# An antibody Fv against a KTSC domain-containing protein

The target, a bacterial KTSC domain-containing protein: MTDWVYVRSSAIRKVGYESASQRMYIDFNDSDPYYEFYGVPESVFKEFVNADSVGRYYHDYIKDQYDC

The starting Fv, with VH and VL each numbered sequentially: VH: EVQLVESGGGLVQPGGSLRLSCAASGFTFSDYEMNWVRQAPGKGLEWVGEILIKLMRYTTHYAESVKGRFTISRDDSKNSLYLQMNSLKTEDTAVYYCARTVFLKFRGSILVDVLDPWGQGTTVTVSS VL: DIVMTQTPLSLSVTPGQPASISCKSSQSLEISFGFIYLNWVLQKPGQSPQRLIYEASNRHSGVPDRFSGSGSGTDFTLKISRVEAEDVGVYYCMQNRDLRTFGQGTKLEIK

Backbone model:
């Protein structure tokens, strides 16, 4: 079951996480299919959605760090 | 003042079609996701569906009870939300409300979505 | 669909007395870091629904502090510490974790 969280971001609408599979999904505002990221620890997901800037966190810690 | 006013309700036979409208004023309509919620006579509330904004390509989602029969659309230039109801059934008899989604800051970057305001509703009766 | 079950379905209360409404969900509304997808909505007689509580326990602007929400997981409660005549109406819990579904409603009346 995917846990979805809406976030305040100019680029990202919501982030989804499946703890059993360590899969994270990002629903970008201007993209139709969700981007899927593999091998994402739950601690990273929690840090991401609680960040002061979700967009900056994505750029610094998510982008190019996990297969998608 | 933020207002939502539904119209287009009426009496229709099973298998028929009807189109509802929701006129919005007092806010920038194009910035907000919109919802339809219905209430059968003497019954509770049932969420019908939603439509997102242009940035999100006007994506729609529907309750299973209406999927394939109902279509939500919007015209941002007219500040209007629509519900096209096809293949109507007697169980579709209800008062239909439109409602605006507002995203509230909760904690950090996390948002919570709420329905506010709701219109006064328009009555649809599906009867032989 | 996540099924929402309210008890009682009807409640008759003497003014000034407390009221308590239970709402149970068929699946957890709380995700791993404590965010809760549970809301309360009030429909006063002859009126359209209005927001009351979000994220289980947070009162919307203008809601009197005699209203309080609590709960976690699948079990939630709305309490009114001292019922007033203006509180009559039908109270709905609503989940927004997976689309939206409402409880059956609890009709609050003054006796």
């Amino acid at each position: 079951m995917t846990d979805w969280v809406y976030v305040r971001s100019s680029a990202i609408r919501k982030v989804g996480y499946e703890s059993a599979s360590q899969r994270m999904y990002i629903d970008f505002n201007d993209s139709d299919p969700y981007y899927e990221f593999y091998g994402v620890p739950e601690s990273v997901f929690k840090e991401f959605v609680n960040a002061d800037s979700v967009g900056r966190y994505y750029h610094d810690y998510i982008k190019d760090q996990y297969d998608c | 003042e933020v207002q939502l006013v539904e119209s287009g309700g009426g009496l229709v036979q099973p298998g028929g079609s009807l189109r509802l409208s929701c006129a919005a004023s007092g806010f920038t309509f194009s910035d907000y996701e919109m919802n339809w919620v219905r209430q059968a006579p003497g019954k509770g509330l049932e969420w019908v569906g939603e439509i997102l904004i242009k940035l999100m390509r006007y994506t729609t989602h529907y309750a299973e009870s209406v999927k394939g029969r109902f279509t939500i659309s919007r015209d941002d230039s007219k500040n209007s939300l629509y519900l096209q109801m096809n293949s109507l059934k007697t169980e579709d008899t209800a008062v239909y409300y439109c409602a605006r989604t507002v995203f509230l800051k909760f904690r950090g970057s996390i948002l919570v979505d709420v329905l506010d305001p709701w219109g006064q509703g328009t009555t649809v009766t599906v009867s032989s | 669909d996540i099924v929402m079950t309210q008890t009682p379905l009807s409640l008759s209360v003497t003014p000034g007395q407390p009221a308590s409404i239970s709402c149970k969900s068929s699946q957890s509304l709380e995700i791993s870091f404590g965010f809760i997808y549970l809301n309360w909505v009030l429909q006063k007689p002859g009126q359209s629904p209005q927001r009351l509580i979000y994220e289980a326990s947070n009162r919307h602007s203008g809601v009197p502090d005699r209203f309080s929400g609590s709960g976690s997981g699948t079990d939630f409660t709305l309490k009114i510490s001292r019922v007033e005549a203006e509180d009559v109406g039908v109270y709905y819990c609503m989940q927004n974790r997976d689309l939206r579904t409402f409880g059956q409603g609890t009709k609050l009346e003054i006796k």

Every structure and binding outcome here is computed rather than measured.

## CDR-H2 and CDR-L1

VH M56 rests against target R13, and VL Y37 hydrogen-bonds to the backbone of target W4. What does VH M56→N + VL Y37→L do to binding?

Prediction: Binding improves greatly, and both mutations are carried forward. VH N56 hydrogen-bonds to the backbone and side chain of target N29, while VL L37 makes no lasting contact. The new amide's bonds may outweigh the one lost with tyrosine.

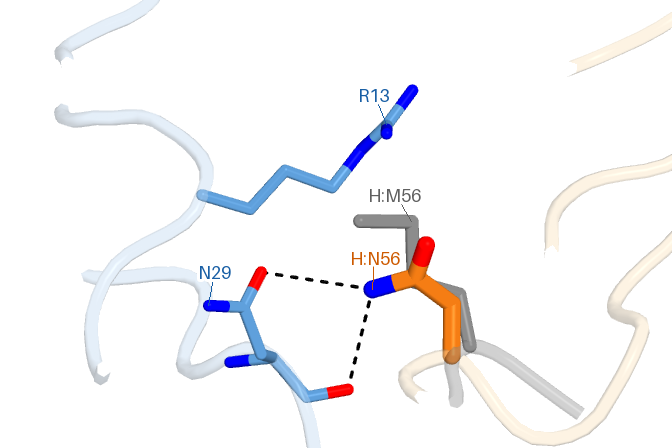
VH M56→N beside target R13 and N29, with the old side chain gray, the new one orange and target residues blue. In every panel, a dashed line is a polar contact in that particular model; the text follows the consensus of the predictions, so the two can differ.

VH N56 now bonds to target N29, and VL F33 lies against target F45, K46 and V49. How does VH N56→A + VL F33→D compare with the best design so far?

Prediction: It binds far worse and is dropped. No reliable pose emerges, but removing hydrogen bonds and putting a charge on a largely nonpolar patch could both hurt.

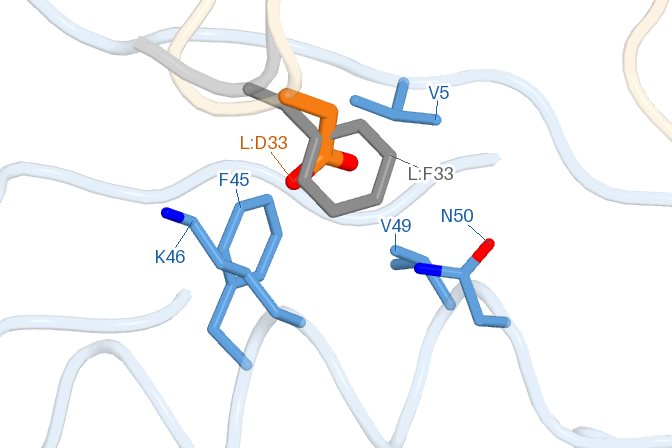
VL F33→D, overlaid on the earlier design's pose, near target F45, K46 and V49.

## CDR-H3 and its neighboring loops

VH I110 nestles against target V5 and V49, while VH N56 holds target N29. Does binding rise after VH N56→H + VH I110→A?

Prediction: No, it falls, and neither mutation is kept. VH H56 hydrogen-bonds to target R13 and N29, but VH A110 only grazes the valines, suggesting lost hydrophobic packing.

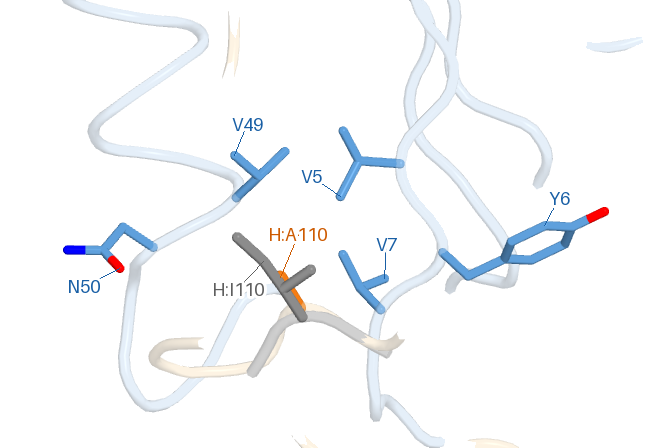
VH I110→A among target V5, Y6, V7 and V49.

VL I31 touches target D3. Would VH I110→A + VL I31→T, again shortening the side chain on target V5 and V49, strengthen the grip?

Prediction: No, it weakens the grip and is set aside. VL T31 still touches target D3, while VH A110 again hardly reaches the target. The alanine shared by these two variants is the likeliest cause, though it is never tried alone.

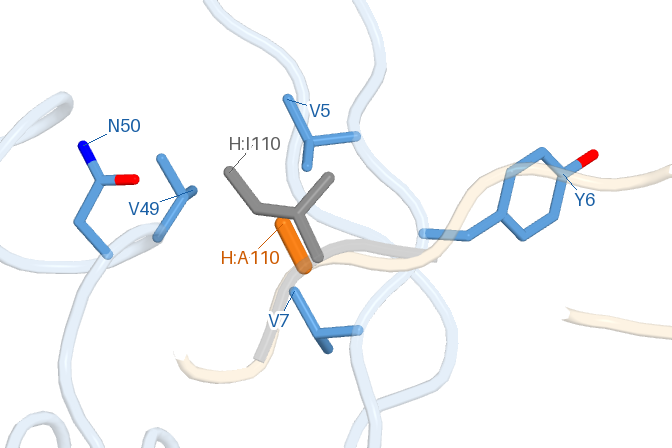
VH I110→A facing target V5, V49 and N50.

VH E33 forms a salt bridge with target R13, and VH F103 leans on target Y6. Is it true that VH E33→Y + VH F103→I would favor binding?

Prediction: False; it strongly disfavors binding, so both original residues stay. The complex cannot be modelled with confidence. Losing the charge pair, the aromatic contact or both may be responsible.

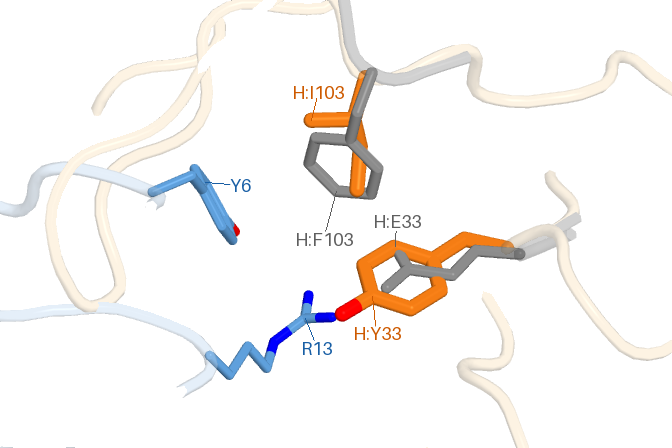
VH E33→Y + VH F103→I, overlaid on the earlier design's pose, with target Y6 and R13.

VH K105 sits near target R8, another positive charge, and VL L37 has no steady partner. Is the Fv a worse binder after VH K105→E + VL L37→Y?

Prediction: No, it binds better and becomes the best design so far. VH E105 forms a salt bridge with target R8, and the restored VL Y37 regains its bond to the target W4 backbone. Both the switch from repulsion to attraction and the recovered bond plausibly help.

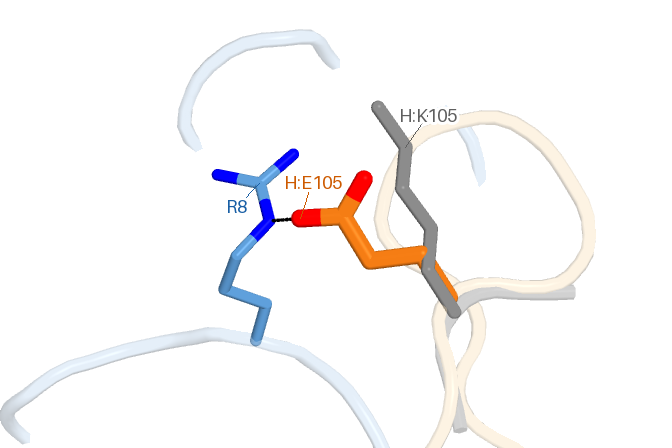
VH K105→E beside target R8.

VH L111 lies along target Y6, V7 and R8, pairing backbones with Y6. VL S32 hydrogen-bonds to target D3 and E42. What is the effect of VH L111→Y + VL S32→K?

Prediction: Binding is severely impaired, and the variant is dropped. VH Y111 keeps the backbone bond but loses target V7. VL K32 gives up target D3, reaching S19 and forming a salt bridge with E42. The ring may fit less snugly than leucine.

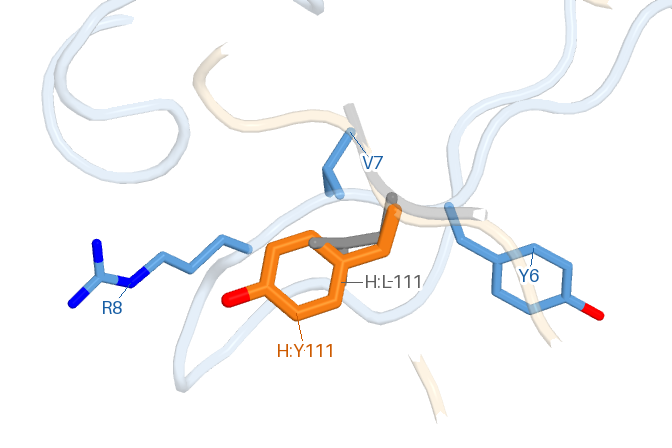
VH L111→Y along target Y6, V7 and R8.

VH N56→V + VH L111→E alters the partners of target N29 and of that same Y6–R8 stretch. How does it compare with the best design so far?

Prediction: It binds far worse and is discarded. Its placement is uncertain, but valine's side chain cannot hydrogen-bond, and glutamate probably substitutes poorly for leucine's nonpolar surface.

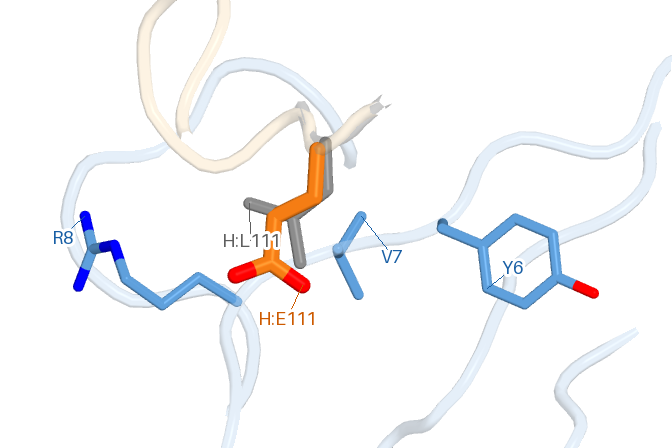
VH L111→E with target Y6, V7 and R8.

With VH N56 still on target N29 and VH I110 on target V5 and V49, does binding rise after VH N56→S + VH I110→L?

Prediction: No, it falls sharply, and neither mutation stays. VH S56 only brushes target R13 and N29, while VL-independent packing on both valines persists through VH L110. Serine may be too short to replace asparagine's bonds, and leucine's different branching could also matter.

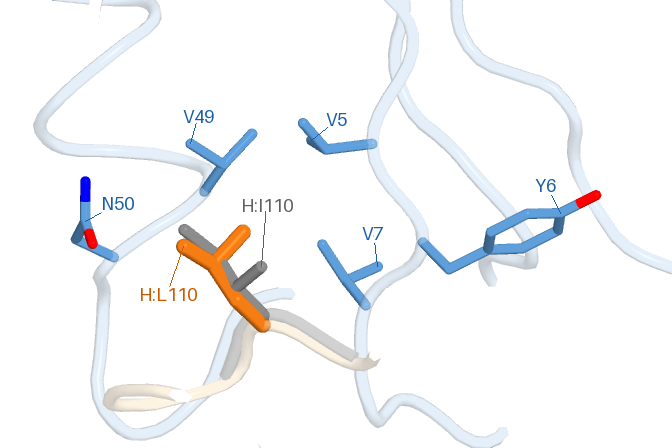
VH I110→L near target V5 and V49.

## Around target F45, R13 and Y6

VL I31 touches target D3, and VL F33 covers target V5, F45, K46 and V49. Would VL I31→L + VL F33→R tighten the grip?

Prediction: No, it loosens it greatly and is not kept. VL L31 still meets target D3, but of the ring's four partners, VL R33 retains only F45. Arginine seems ill suited to this mostly hydrophobic surface.

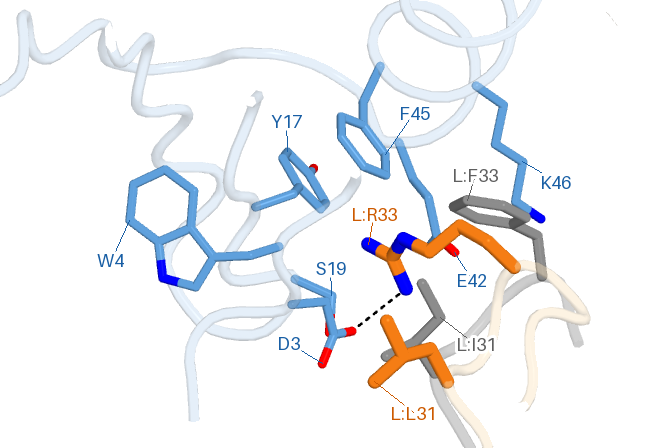
VL I31→L + VL F33→R near target D3, E42, F45 and K46.

VH L52 rests on target R13, and VH G108 skims target R8 and N50. Is it true that VH L52→Y + VH G108→D would favor binding?

Prediction: False; binding suffers greatly, and the variant is set aside. VH Y52 adds a hydrogen bond to target R13, while VH D108 meets target N50 and approaches the negative D52. Repulsion may contribute, as may VH I110 losing target V49.

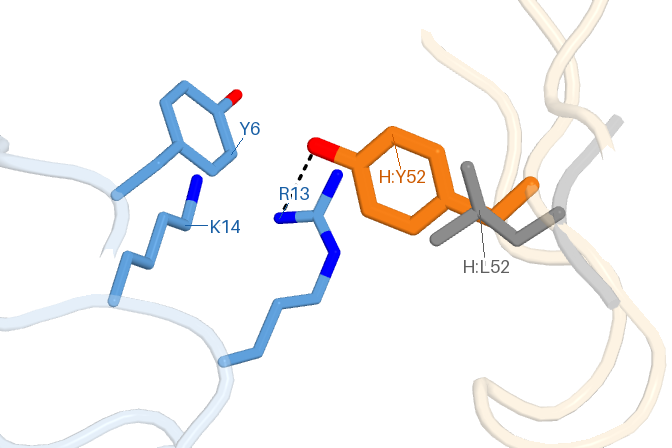
VH L52→Y beside target Y6, R13 and K14.

VH L111 lines target Y6–R8, and VL I31 contacts target D3. Does VH L111→F + VL I31→R make a worse binder?

Prediction: Yes, far worse, so it is dropped. Without a trustworthy pose, contacts cannot explain the result.

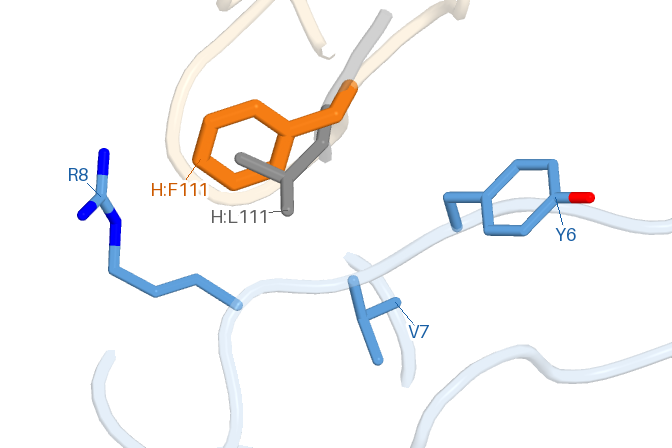
VH L111→F with target Y6, V7 and R8.

## The VL loops and CDR-H3

VL S32 hydrogen-bonds to target D3 and E42, while VL F35 has no consistent contact. What does VL S32→I + VL F35→L do to binding?

Prediction: Binding improves, making this the best design so far. VL I32 settles against target F45 and VL L35 against target V5, while VL F33 leaves both and picks up target N50. Spreading nonpolar contacts over more side chains may outweigh the lost hydrogen bonds.

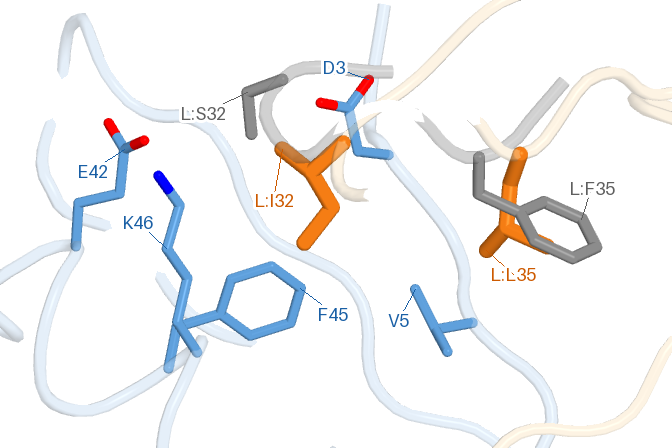
VL S32→I + VL F35→L among target D3, V5, E42 and F45.

VL L35 now touches target V5, and VL D98 has no stable target partner. How does VL L35→Y + VL D98→N compare with the best design so far?

Prediction: It binds worse and is not kept. VL Y35 loses target V5, and VL N98 scarcely reaches target M1. Leucine may sit against the valine more readily than a ring does.

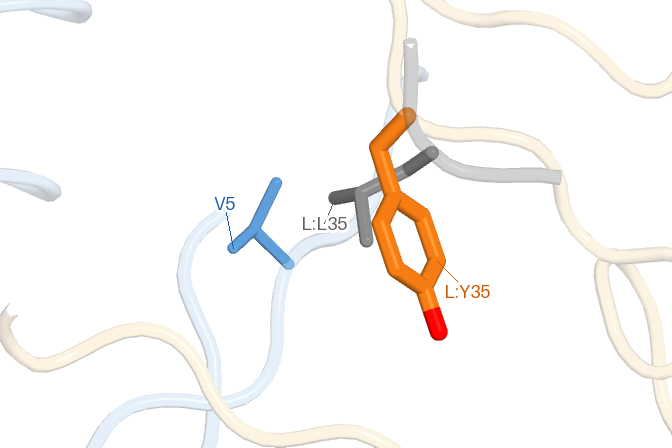
VL L35→Y beside target V5.

VH I110 sits on target V5 and V49, and VL I31 on target D3. Does binding rise after VH I110→F + VL I31→H?

Prediction: No, it falls steeply, and the variant is discarded. VH F110 keeps both valines, while VL H31 bonds to the target D3 backbone and touches F45. These contacts do not explain the loss, though neighboring hydrogen bonds shift.

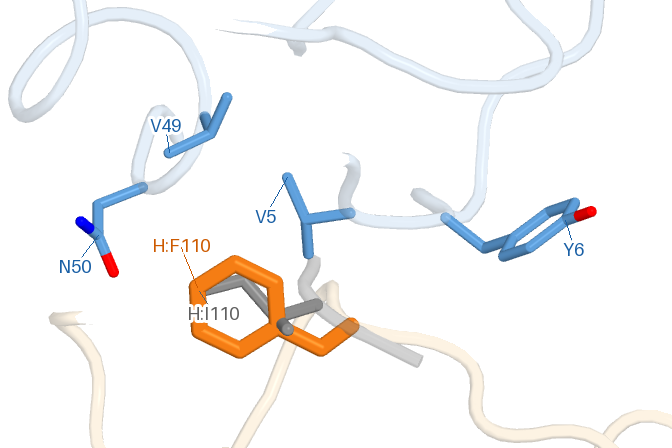
VH I110→F near target V5, Y6, V49 and N50.

VH S109 hydrogen-bonds to the backbones of target R8 and A51, and VH L111 lines target Y6–R8. Would VH S109→D + VH L111→F strengthen the grip?

Prediction: No, it weakens it greatly and is dropped. VH D109 trades both bonds for a salt bridge with target R8. VH F111 keeps its backbone bond to target Y6 but loses the packing there. The new charge pair apparently cannot repay these losses.

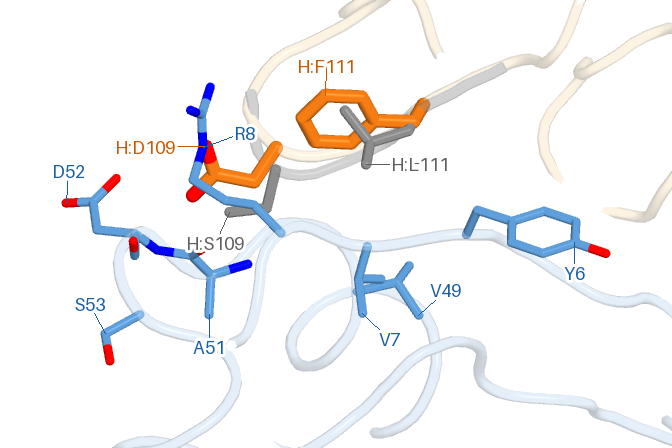
VH S109→D + VH L111→F near target Y6, R8, A51 and D52.

## The whole interface

The best design overall carries VH M56→N + VH K105→E + VL S32→I + VL F35→L and is predicted to bind far better than the start.

Its sequence: VH: EVQLVESGGGLVQPGGSLRLSCAASGFTFSDYEMNWVRQAPGKGLEWVGEILIKLNRYTTHYAESVKGRFTISRDDSKNSLYLQMNSLKTEDTAVYYCARTVFLEFRGSILVDVLDPWGQGTTVTVSS VL: DIVMTQTPLSLSVTPGQPASISCKSSQSLEIIFGLIYLNWVLQKPGQSPQRLIYEASNRHSGVPDRFSGSGSGTDFTLKISRVEAEDVGVYYCMQNRDLRTFGQGTKLEIK

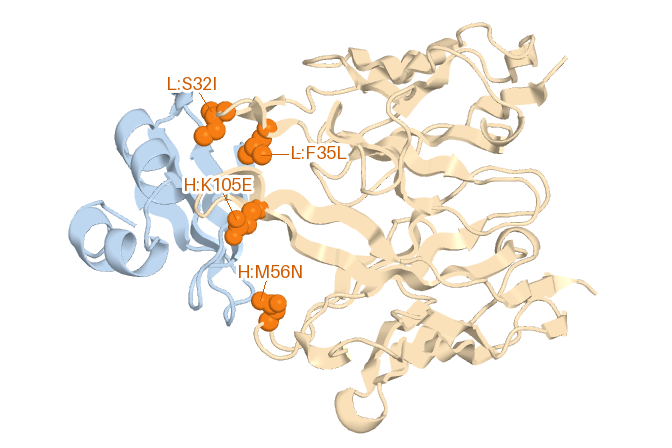
The final complex, with the target pale blue, the binder pale orange and side chains that differ from the start as orange spheres.

The predictions favor a CDR-H3 that pairs backbones with target R8 and Y6 through VH S109 and L111, with branched aliphatic side chains at VH I110 and L111. They also favor nonpolar VL I32, F33 and L35 over target V5, F45 and V49. Around this core, they favor opposite charges: VH E33, E105 and R57 facing target R13, R8 and D32 respectively, and VL R97 facing target D3. VH N56 and VL Y37 supply hydrogen bonds to target N29 and W4.

Because mutations come in pairs, individual effects remain inferences. Still, the predictions argue against shrinking VH I110, placing rings at VH 110 or 111, replacing VH N56, or adding charge at VL 33 or VH 108, 109 or 111.